# Nanobody substitutions at a Nas2 interface

The starting design is a nanobody (VHH) that sits against a mostly helical surface of a Nas2 N-terminal domain-containing protein from Pichiaceae. Every structure and binding effect here is computed, not measured.

Target sequence: MSLTNSLPETTYTFEVTSRAQLNALPFEELSKHRSEIDADLAVLFDHLQNKLHANMDTELLTLDGFPRADIDVVQIRLCRAKIIKLQNDYKWISETLLEKMQQQLQQNA

Starting nanobody: QLQLVESGGGLVQAGGSMRLSCAASRNIEFMSVGWHRQAPGKQRELVAKIVFSYKDYADSVKGRFTISRDNTKNTVYLQMNSLKVEDTAVYYCAASEIQEGRRYWGQGTQVTVSS

Predicted structure:
């Protein structure tokens, strides 16, 4: 096992599988997950830009359709995939938190 | 349709400070938002961007400029300290969807740093 794994360690371990799953969680737990994702995204974006020297838009293929040899295409794709997964979970959690807050405000009006 | 409106620019003495604001017409929480600048006769360059809690800066402004945002106000800020004459430029707010890549621009605000 290589200790030189280029993706940094992250703390978020929850996995969003459905909106119903999220609706069953309390505000506090959803907020904690969102905070963990935000911190992890910051780590992953820093890694992508400062260690892998790329961004979400960097072209990974040559004009002939082969992977570029001057960048670490495999690690960039792995990092981007994790960013996208976390971003999607963040979005679902944020929408769920907003819906819960709106329902509470309507009940208090 | 996303509208971005910059404000806060103007004239400032070298060594001074200035804060730029960029108000968005809708929620920008899930977007990459940043500041670019264009000095006369030069190409537009990235100054700072913010994506969630991640912040990135051009080398020329590191330690002097700070980007931040307030998602409740749909507003992004650029705090500029220790300003230099070479910071003189039109500053543009830009925002893009992370996955879709479409970019939106403001109309710019002039920042002039006098010696």
């Amino acid at each position: 096992m290589s200790l030189t794994n280029s993706l940094p360690e992250t703390t978020y371990t929850f996995e969003v599988t459905s909106r119903a799953q999220l609706n069953a969680l309390p505000f506090e737990e959803l907020s904690k997950h969102r905070s963990e994702i935000d911190a992890d995204l910051a780590v992953l974006f820093d890694h992508l830009q400062n260690k892998l020297h790329a961004n979400m838009d960097t072209e990974l293929l040559t004009l002939d359709g082969f992977p570029r040899a001057d960048i670490d295409v495999v690690q960039i794709r792995l990092c981007r995939a994790k960013i996208i997964k976390l971003q999607n979970d963040y979005k679902w959690i944020s929408e769920t938190l907003l819906e819960k807050m709106q329902q509470q405000l309507q009940q208090n009006a | 349709q996303l509208q971005l409106v910059e404000s806060g620019g103007g004239l400032v003495q070298a060594g001074g400070s200035m804060r730029l604001s960029c108000a968005a017409s809708r929620n920008i929480e899930f977007m990459s938002v940043g500041w670019h600048r264009q000095a006369p006769g030069k190409q537009r360059e990235l100054v700072a961007k913010i994506v969630f809690s991640y912040k990135d800066y051009a080398d020329s402004v590191k330690g002097r400029f700070t980007i931040s945002r307030d998602n409740t106000k749909n507003t992004v800020y650029l705090q500029m300290n220790s300003l230099k004459v070479e910071d003189t430029a039109v500053y543009y707010c830009a925002a893009s969807e992370i996955q879709e890549g479409r970019r939106y621009w403001g109309q710019g605000t002039q920042v002039t740093v006098s010696s």

Numbering is sequential along each chain and follows no antibody scheme. In the binder's CDR2, F52 lies against target L41, Q87 and Y90, V51 meets target F45, and Y54 covers target A42, F45 and D46. Binder S53 hydrogen-bonds to target D38 through both backbone and side chain, while binder K49 and D56 bond to target Q49.

In CDR1, F30 rests on target Y90 and K91. In CDR3, I98 contacts target M56 and Q87, and binder Q99 touches target I84 while hydrogen-bonding to target Q87 and N88. Each design modifies the incumbent, the best design so far.

## CDR3 beside target M56

I98T is expected to give a weaker binder than the starting design. Isoleucine fits against target M56 and Q87, whereas the threonine design cannot be placed reliably. A smaller, more polar side chain probably makes a poorer partner for the methionine. I98 stays.

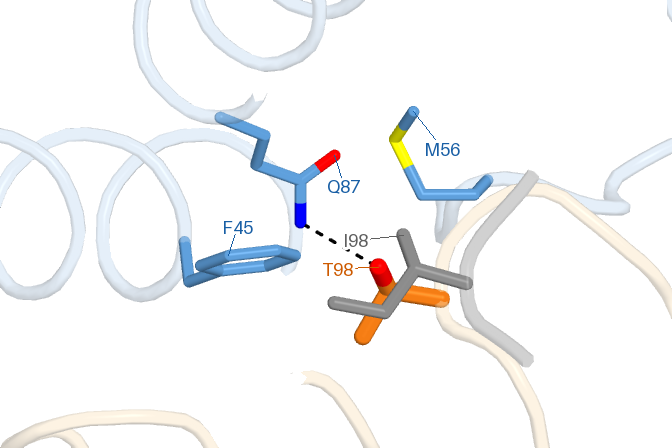
I98T near target F45, M56 and Q87, with the old side chain gray, the new one orange and target residues blue. The close-ups each come from a single predicted structure, whose polar contacts are dashed; a bond that most other predictions lack is treated as absent in the text.

## CDR2 over target F45

Y54W is expected to help, and this design becomes the incumbent. Tryptophan keeps the contacts with target A42 and F45 and, in this model, touches Q49 in place of D46. Binder K49 loses its hydrogen bond to target Q49. The broader ring may cover the nonpolar patch well enough to outweigh that loss.

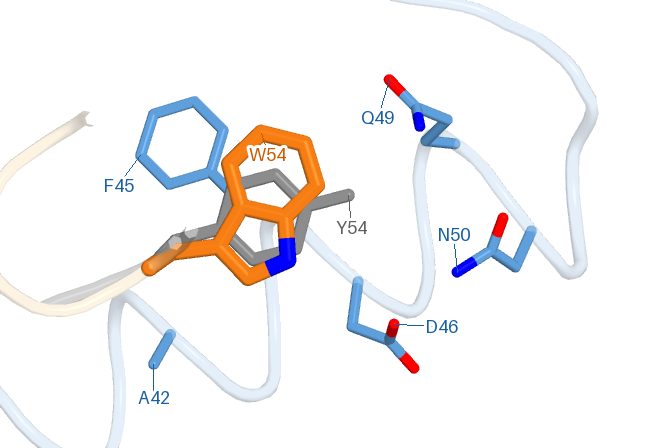
Y54W beside target A42, F45, D46 and Q49.

W54Q is expected to hurt badly. The ring that lies across target A42, F45 and Q49 is gone, and no dependable binding arrangement emerges. Flexible, polar glutamine presumably cannot supply the flat surface that tyrosine and tryptophan offer. W54 is kept.

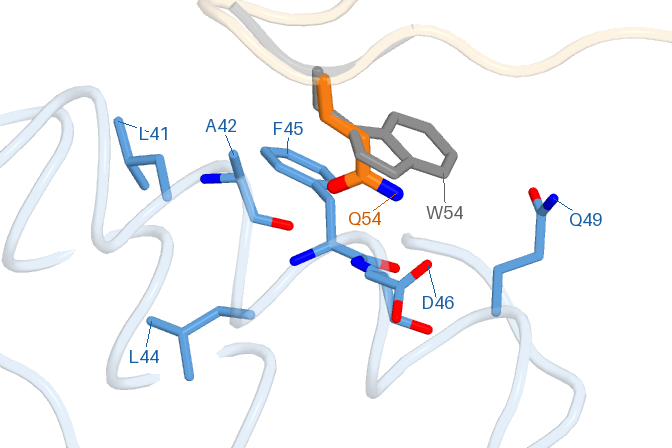
W54Q laid onto the incumbent's pose, near target A42, F45, D46 and Q49.

## CDR3 at the target loop

With G101S, the design is expected to be a stronger binder, and the substitution is carried forward. Glycine has no consistent target contact, while serine rests against D57 in a target loop. The binder's pose also shifts, so the gain could come from the new contact, a less flexible CDR3 or the altered seating.

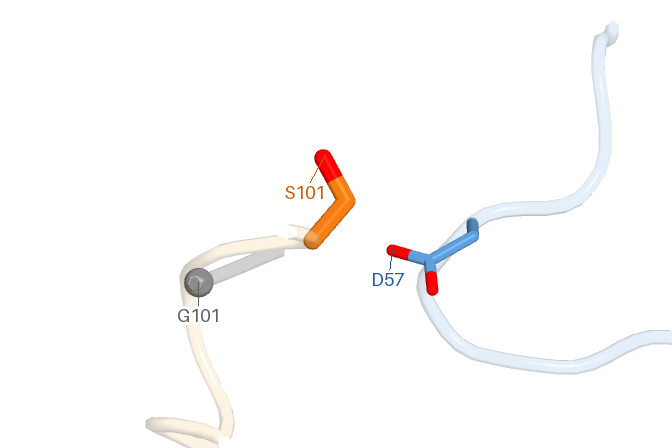
G101S next to target D57.

## CDR2 between target D38 and Q87

S53D is expected to make a much weaker binder and is dropped. Serine hydrogen-bonds to target D38, but the aspartate design finds no convincing placement. Repulsion between neighboring carboxylates is a plausible cause, along with loss of the hydroxyl donor.

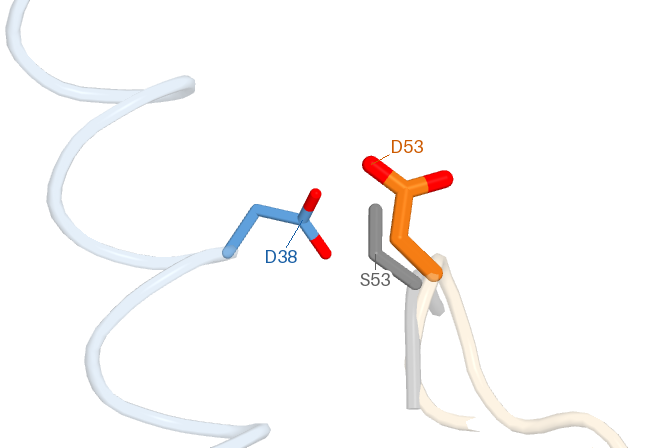
S53D laid onto the incumbent's pose, beside target D38.

F52Y is expected to help and joins Y54W+G101S in the incumbent. The ring still lies against target L41, Q87 and Y90, and the residue now hydrogen-bonds to Q87. Binder F30 also gains a backbone hydrogen bond to that glutamine. Tyrosine seems to suit a site that is largely nonpolar but has a polar partner at its edge.

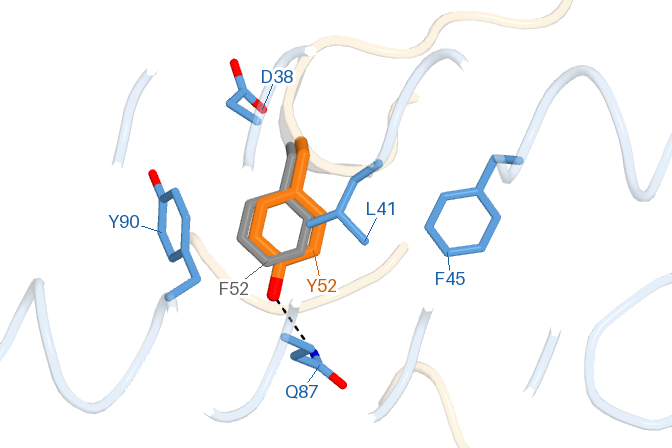
F52Y among target L41, F45, Q87 and Y90.

## CDR1 and CDR2 at target Y90 and D38

E29M is expected to hurt, so E29 stays. In the incumbent, this glutamate hydrogen-bonds to target Y90, while methionine only leans against it. Nonpolar contact apparently does not make up for losing a good acceptor for the tyrosine hydroxyl.

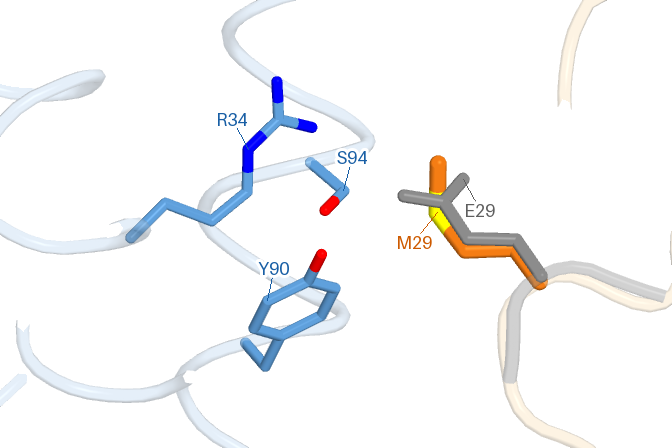
E29M near target R34, Y90 and S94.

The S53N design is expected to be a far weaker binder and is set aside. In place of serine's defined bonds to target D38, there is no trustworthy pose. Asparagine is neutral, so charge repulsion cannot be the whole explanation at this position. Size and hydrogen-bond geometry probably matter too.

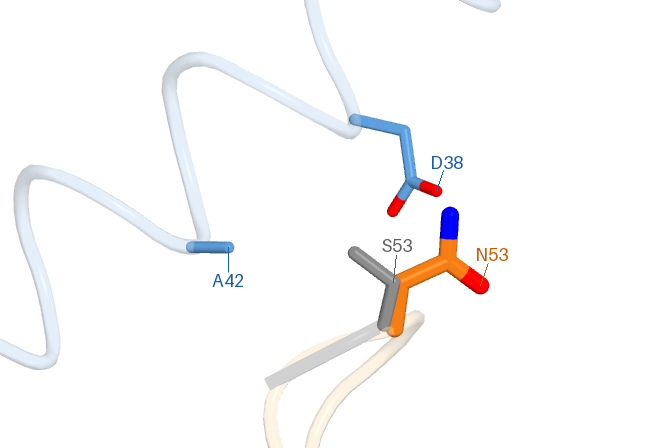
S53N overlaid on the incumbent's pose, with target D38 and A42.

## The CDR3 periphery

R102E is expected to leave binding about the same, and the incumbent keeps R102. Neither side chain holds a steady contact with the target, which may explain why charge reversal is tolerated. Nearby, binder S101 gains a hydrogen bond to target D57 and binder I98 loses contact with target M56, changes that may offset each other.

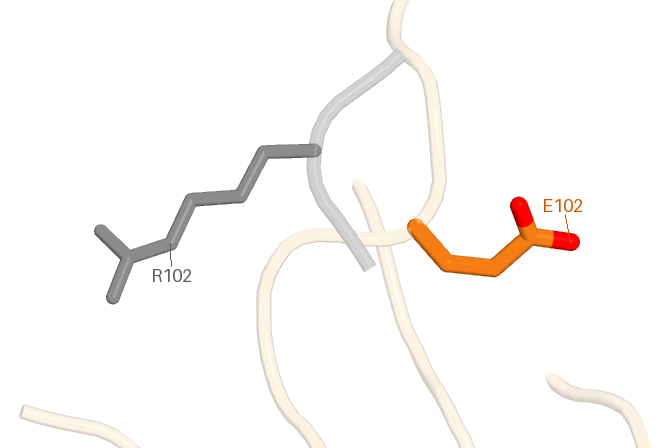
R102E, with no target residue close enough to draw.

## Around target Q87 and Y90

Y52R is expected to hurt severely, so Y52 remains. Tyrosine fits against target L41, Q87 and Y90 and bonds to Q87, whereas the arginine design has no reliable seating. Arginine can donate hydrogen bonds, but its flexible, charged side chain is probably ill suited to this partly nonpolar site.

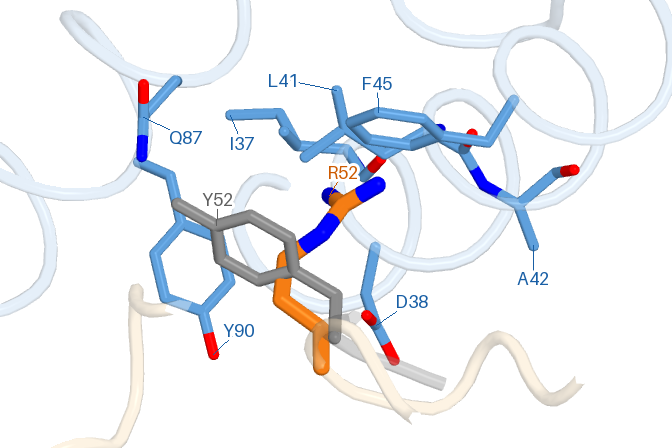
Y52R overlaid on the incumbent's pose, among target D38, L41, Q87 and Y90.

F30V is expected to make little difference and is not adopted. Valine preserves the backbone hydrogen bond to target Q87 and the contacts with Y90 and K91, giving up only target S94. The aromatic ring appears dispensable when a smaller hydrophobic group takes its place.

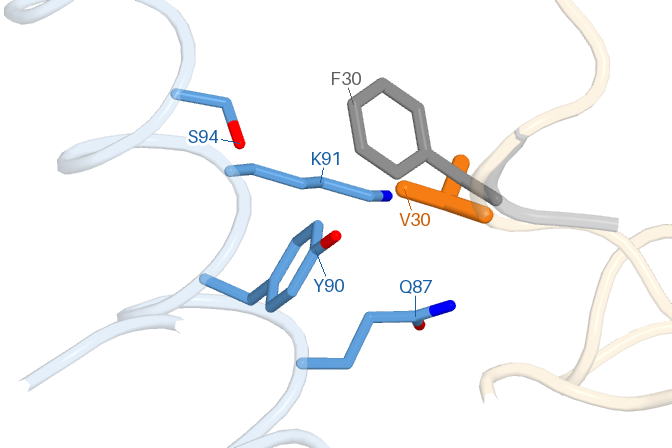
F30V beside target Q87, Y90, K91 and S94.

## The target aspartates D38 and D57

S53R is expected to yield a much weaker binder and is discarded. Serine bonds closely to target D38, while the arginine design cannot be positioned with confidence. A salt bridge might look attractive, but the long side chain probably does not fit where the backbone approaches the target so closely.

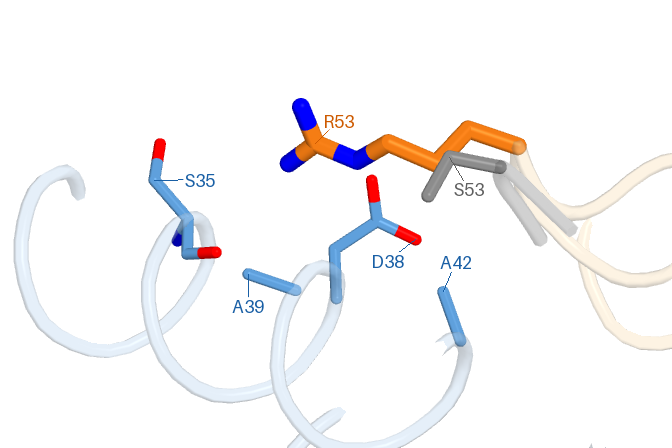
S53R laid onto the incumbent's pose, near target S35, D38, A39 and A42.

For S101T, predicted binding is essentially unchanged, and S101 stays. Threonine touches target D57 as serine does. Both are small hydroxyl-bearing residues, and the extra methyl group finds no new partner.

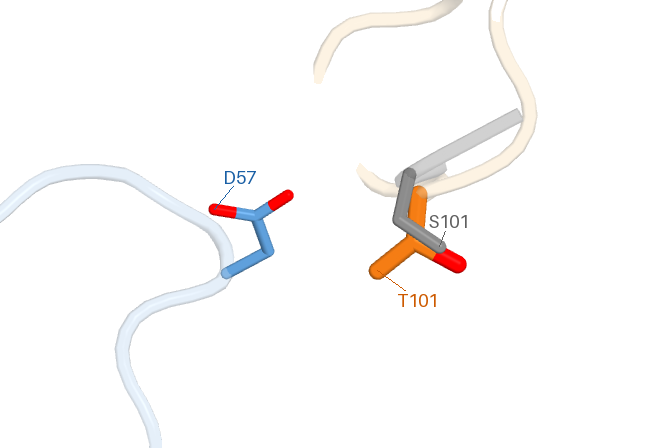
S101T next to target D57.

## CDR1 and CDR2 along the helical face

Y52L is expected to hurt greatly and is not kept. Tyrosine's fit against target L41, Q87 and Y90 gives way to an uncertain pose. Leucine is hydrophobic but lacks both the ring and the hydroxyl. Taken with the phenylalanine and arginine designs, this suggests that aromatic shape matters and that the bond to target Q87 adds to it.

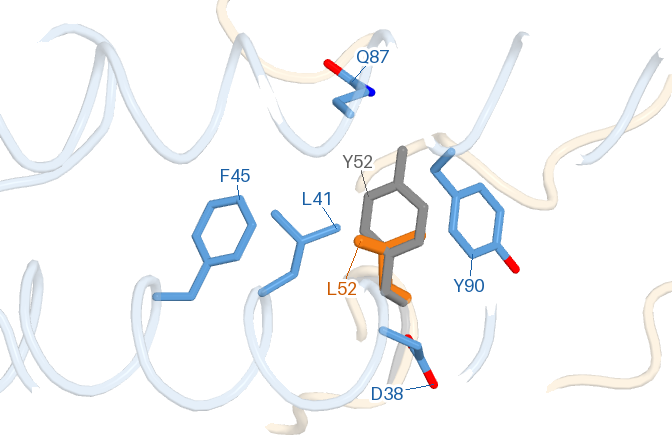
Y52L overlaid on the incumbent's pose, among target L41, F45, Q87 and Y90.

With E29W, the nanobody is expected to be a far weaker binder, so glutamate is retained. The hydrogen bond to target Y90 disappears, and tryptophan only grazes target R34 and S94. As with methionine, losing the acceptor is a likely cost, here without any packing against Y90 to soften it.

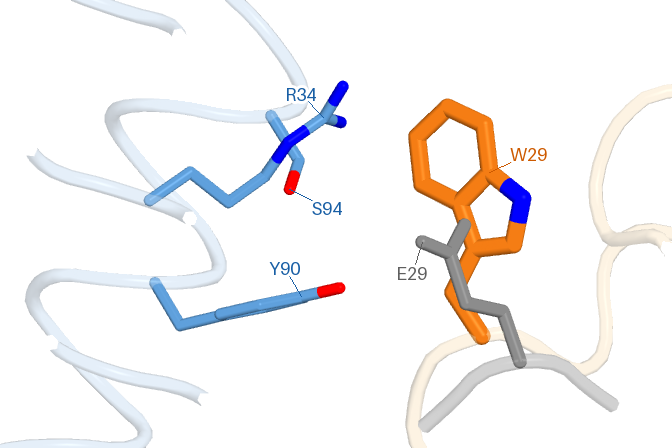
E29W near target R34, Y90 and S94.

S53G is expected to hurt badly, leaving the incumbent in place. Serine's bonds to target D38 give way to a model with no dependable placement. Glycine cannot be too bulky, so the missing hydroxyl or added backbone flexibility is the likelier cause.

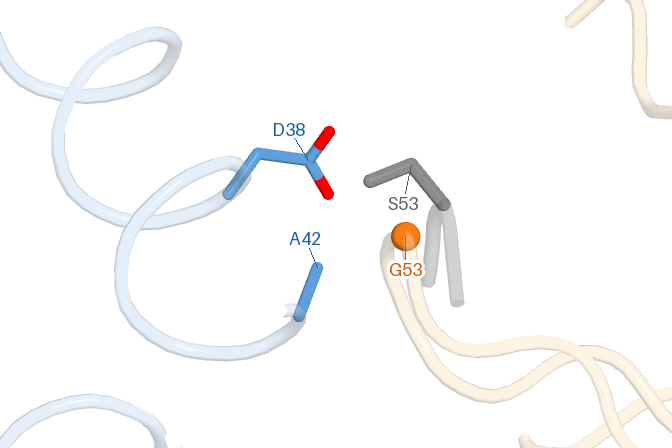
S53G laid onto the incumbent's pose, with target D38 and A42.

## The whole interface

The best design is F52Y+Y54W+G101S. It is expected to be a much stronger binder than the starting design, although confidence in its predicted interface is only moderate.

Final nanobody: QLQLVESGGGLVQAGGSMRLSCAASRNIEFMSVGWHRQAPGKQRELVAKIVYSWKDYADSVKGRFTISRDNTKNTVYLQMNSLKVEDTAVYYCAASEIQESRRYWGQGTQVTVSS

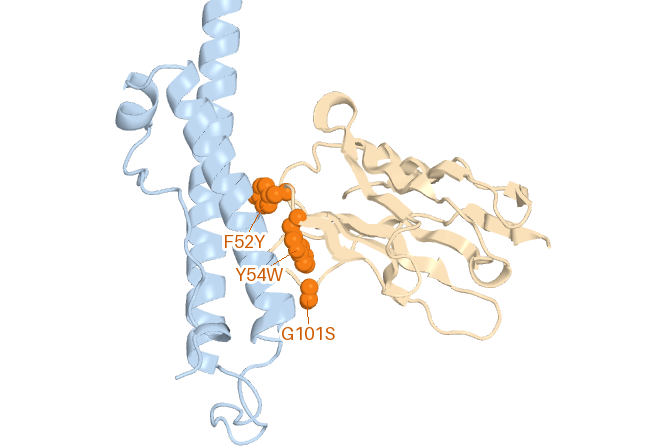
The final complex, with the target pale blue, the binder pale orange and side chains that differ from the start as orange spheres.

The predictions favor an interface centered on CDR2, with a serine between two aromatic residues. Binder Y52 supplies a ring for target L41 and Y90 and a hydrogen bond to target Q87. Binder W54 spreads over target A42 and F45. Between them, S53 offers target D38 a compact hydrogen-bonding partner, and aspartate, asparagine, arginine and glycine are all strongly disfavored there.

Around this center, the predictions favor a hydrogen-bond acceptor at binder position 29 for target Y90, hydrophobic isoleucine at 98 for target F45 and M56, and serine or threonine at 101 for target D57. Binder position 30 tolerates valine, and 102 tolerates charge reversal. Binder V51, D56 and Q99 also contact the target, but their preferences are untested. The changes to avoid, on these predictions, are replacing the binder's S53, removing the ring at 52 or 54, trading E29 for a hydrophobic residue, and making I98 smaller and more polar.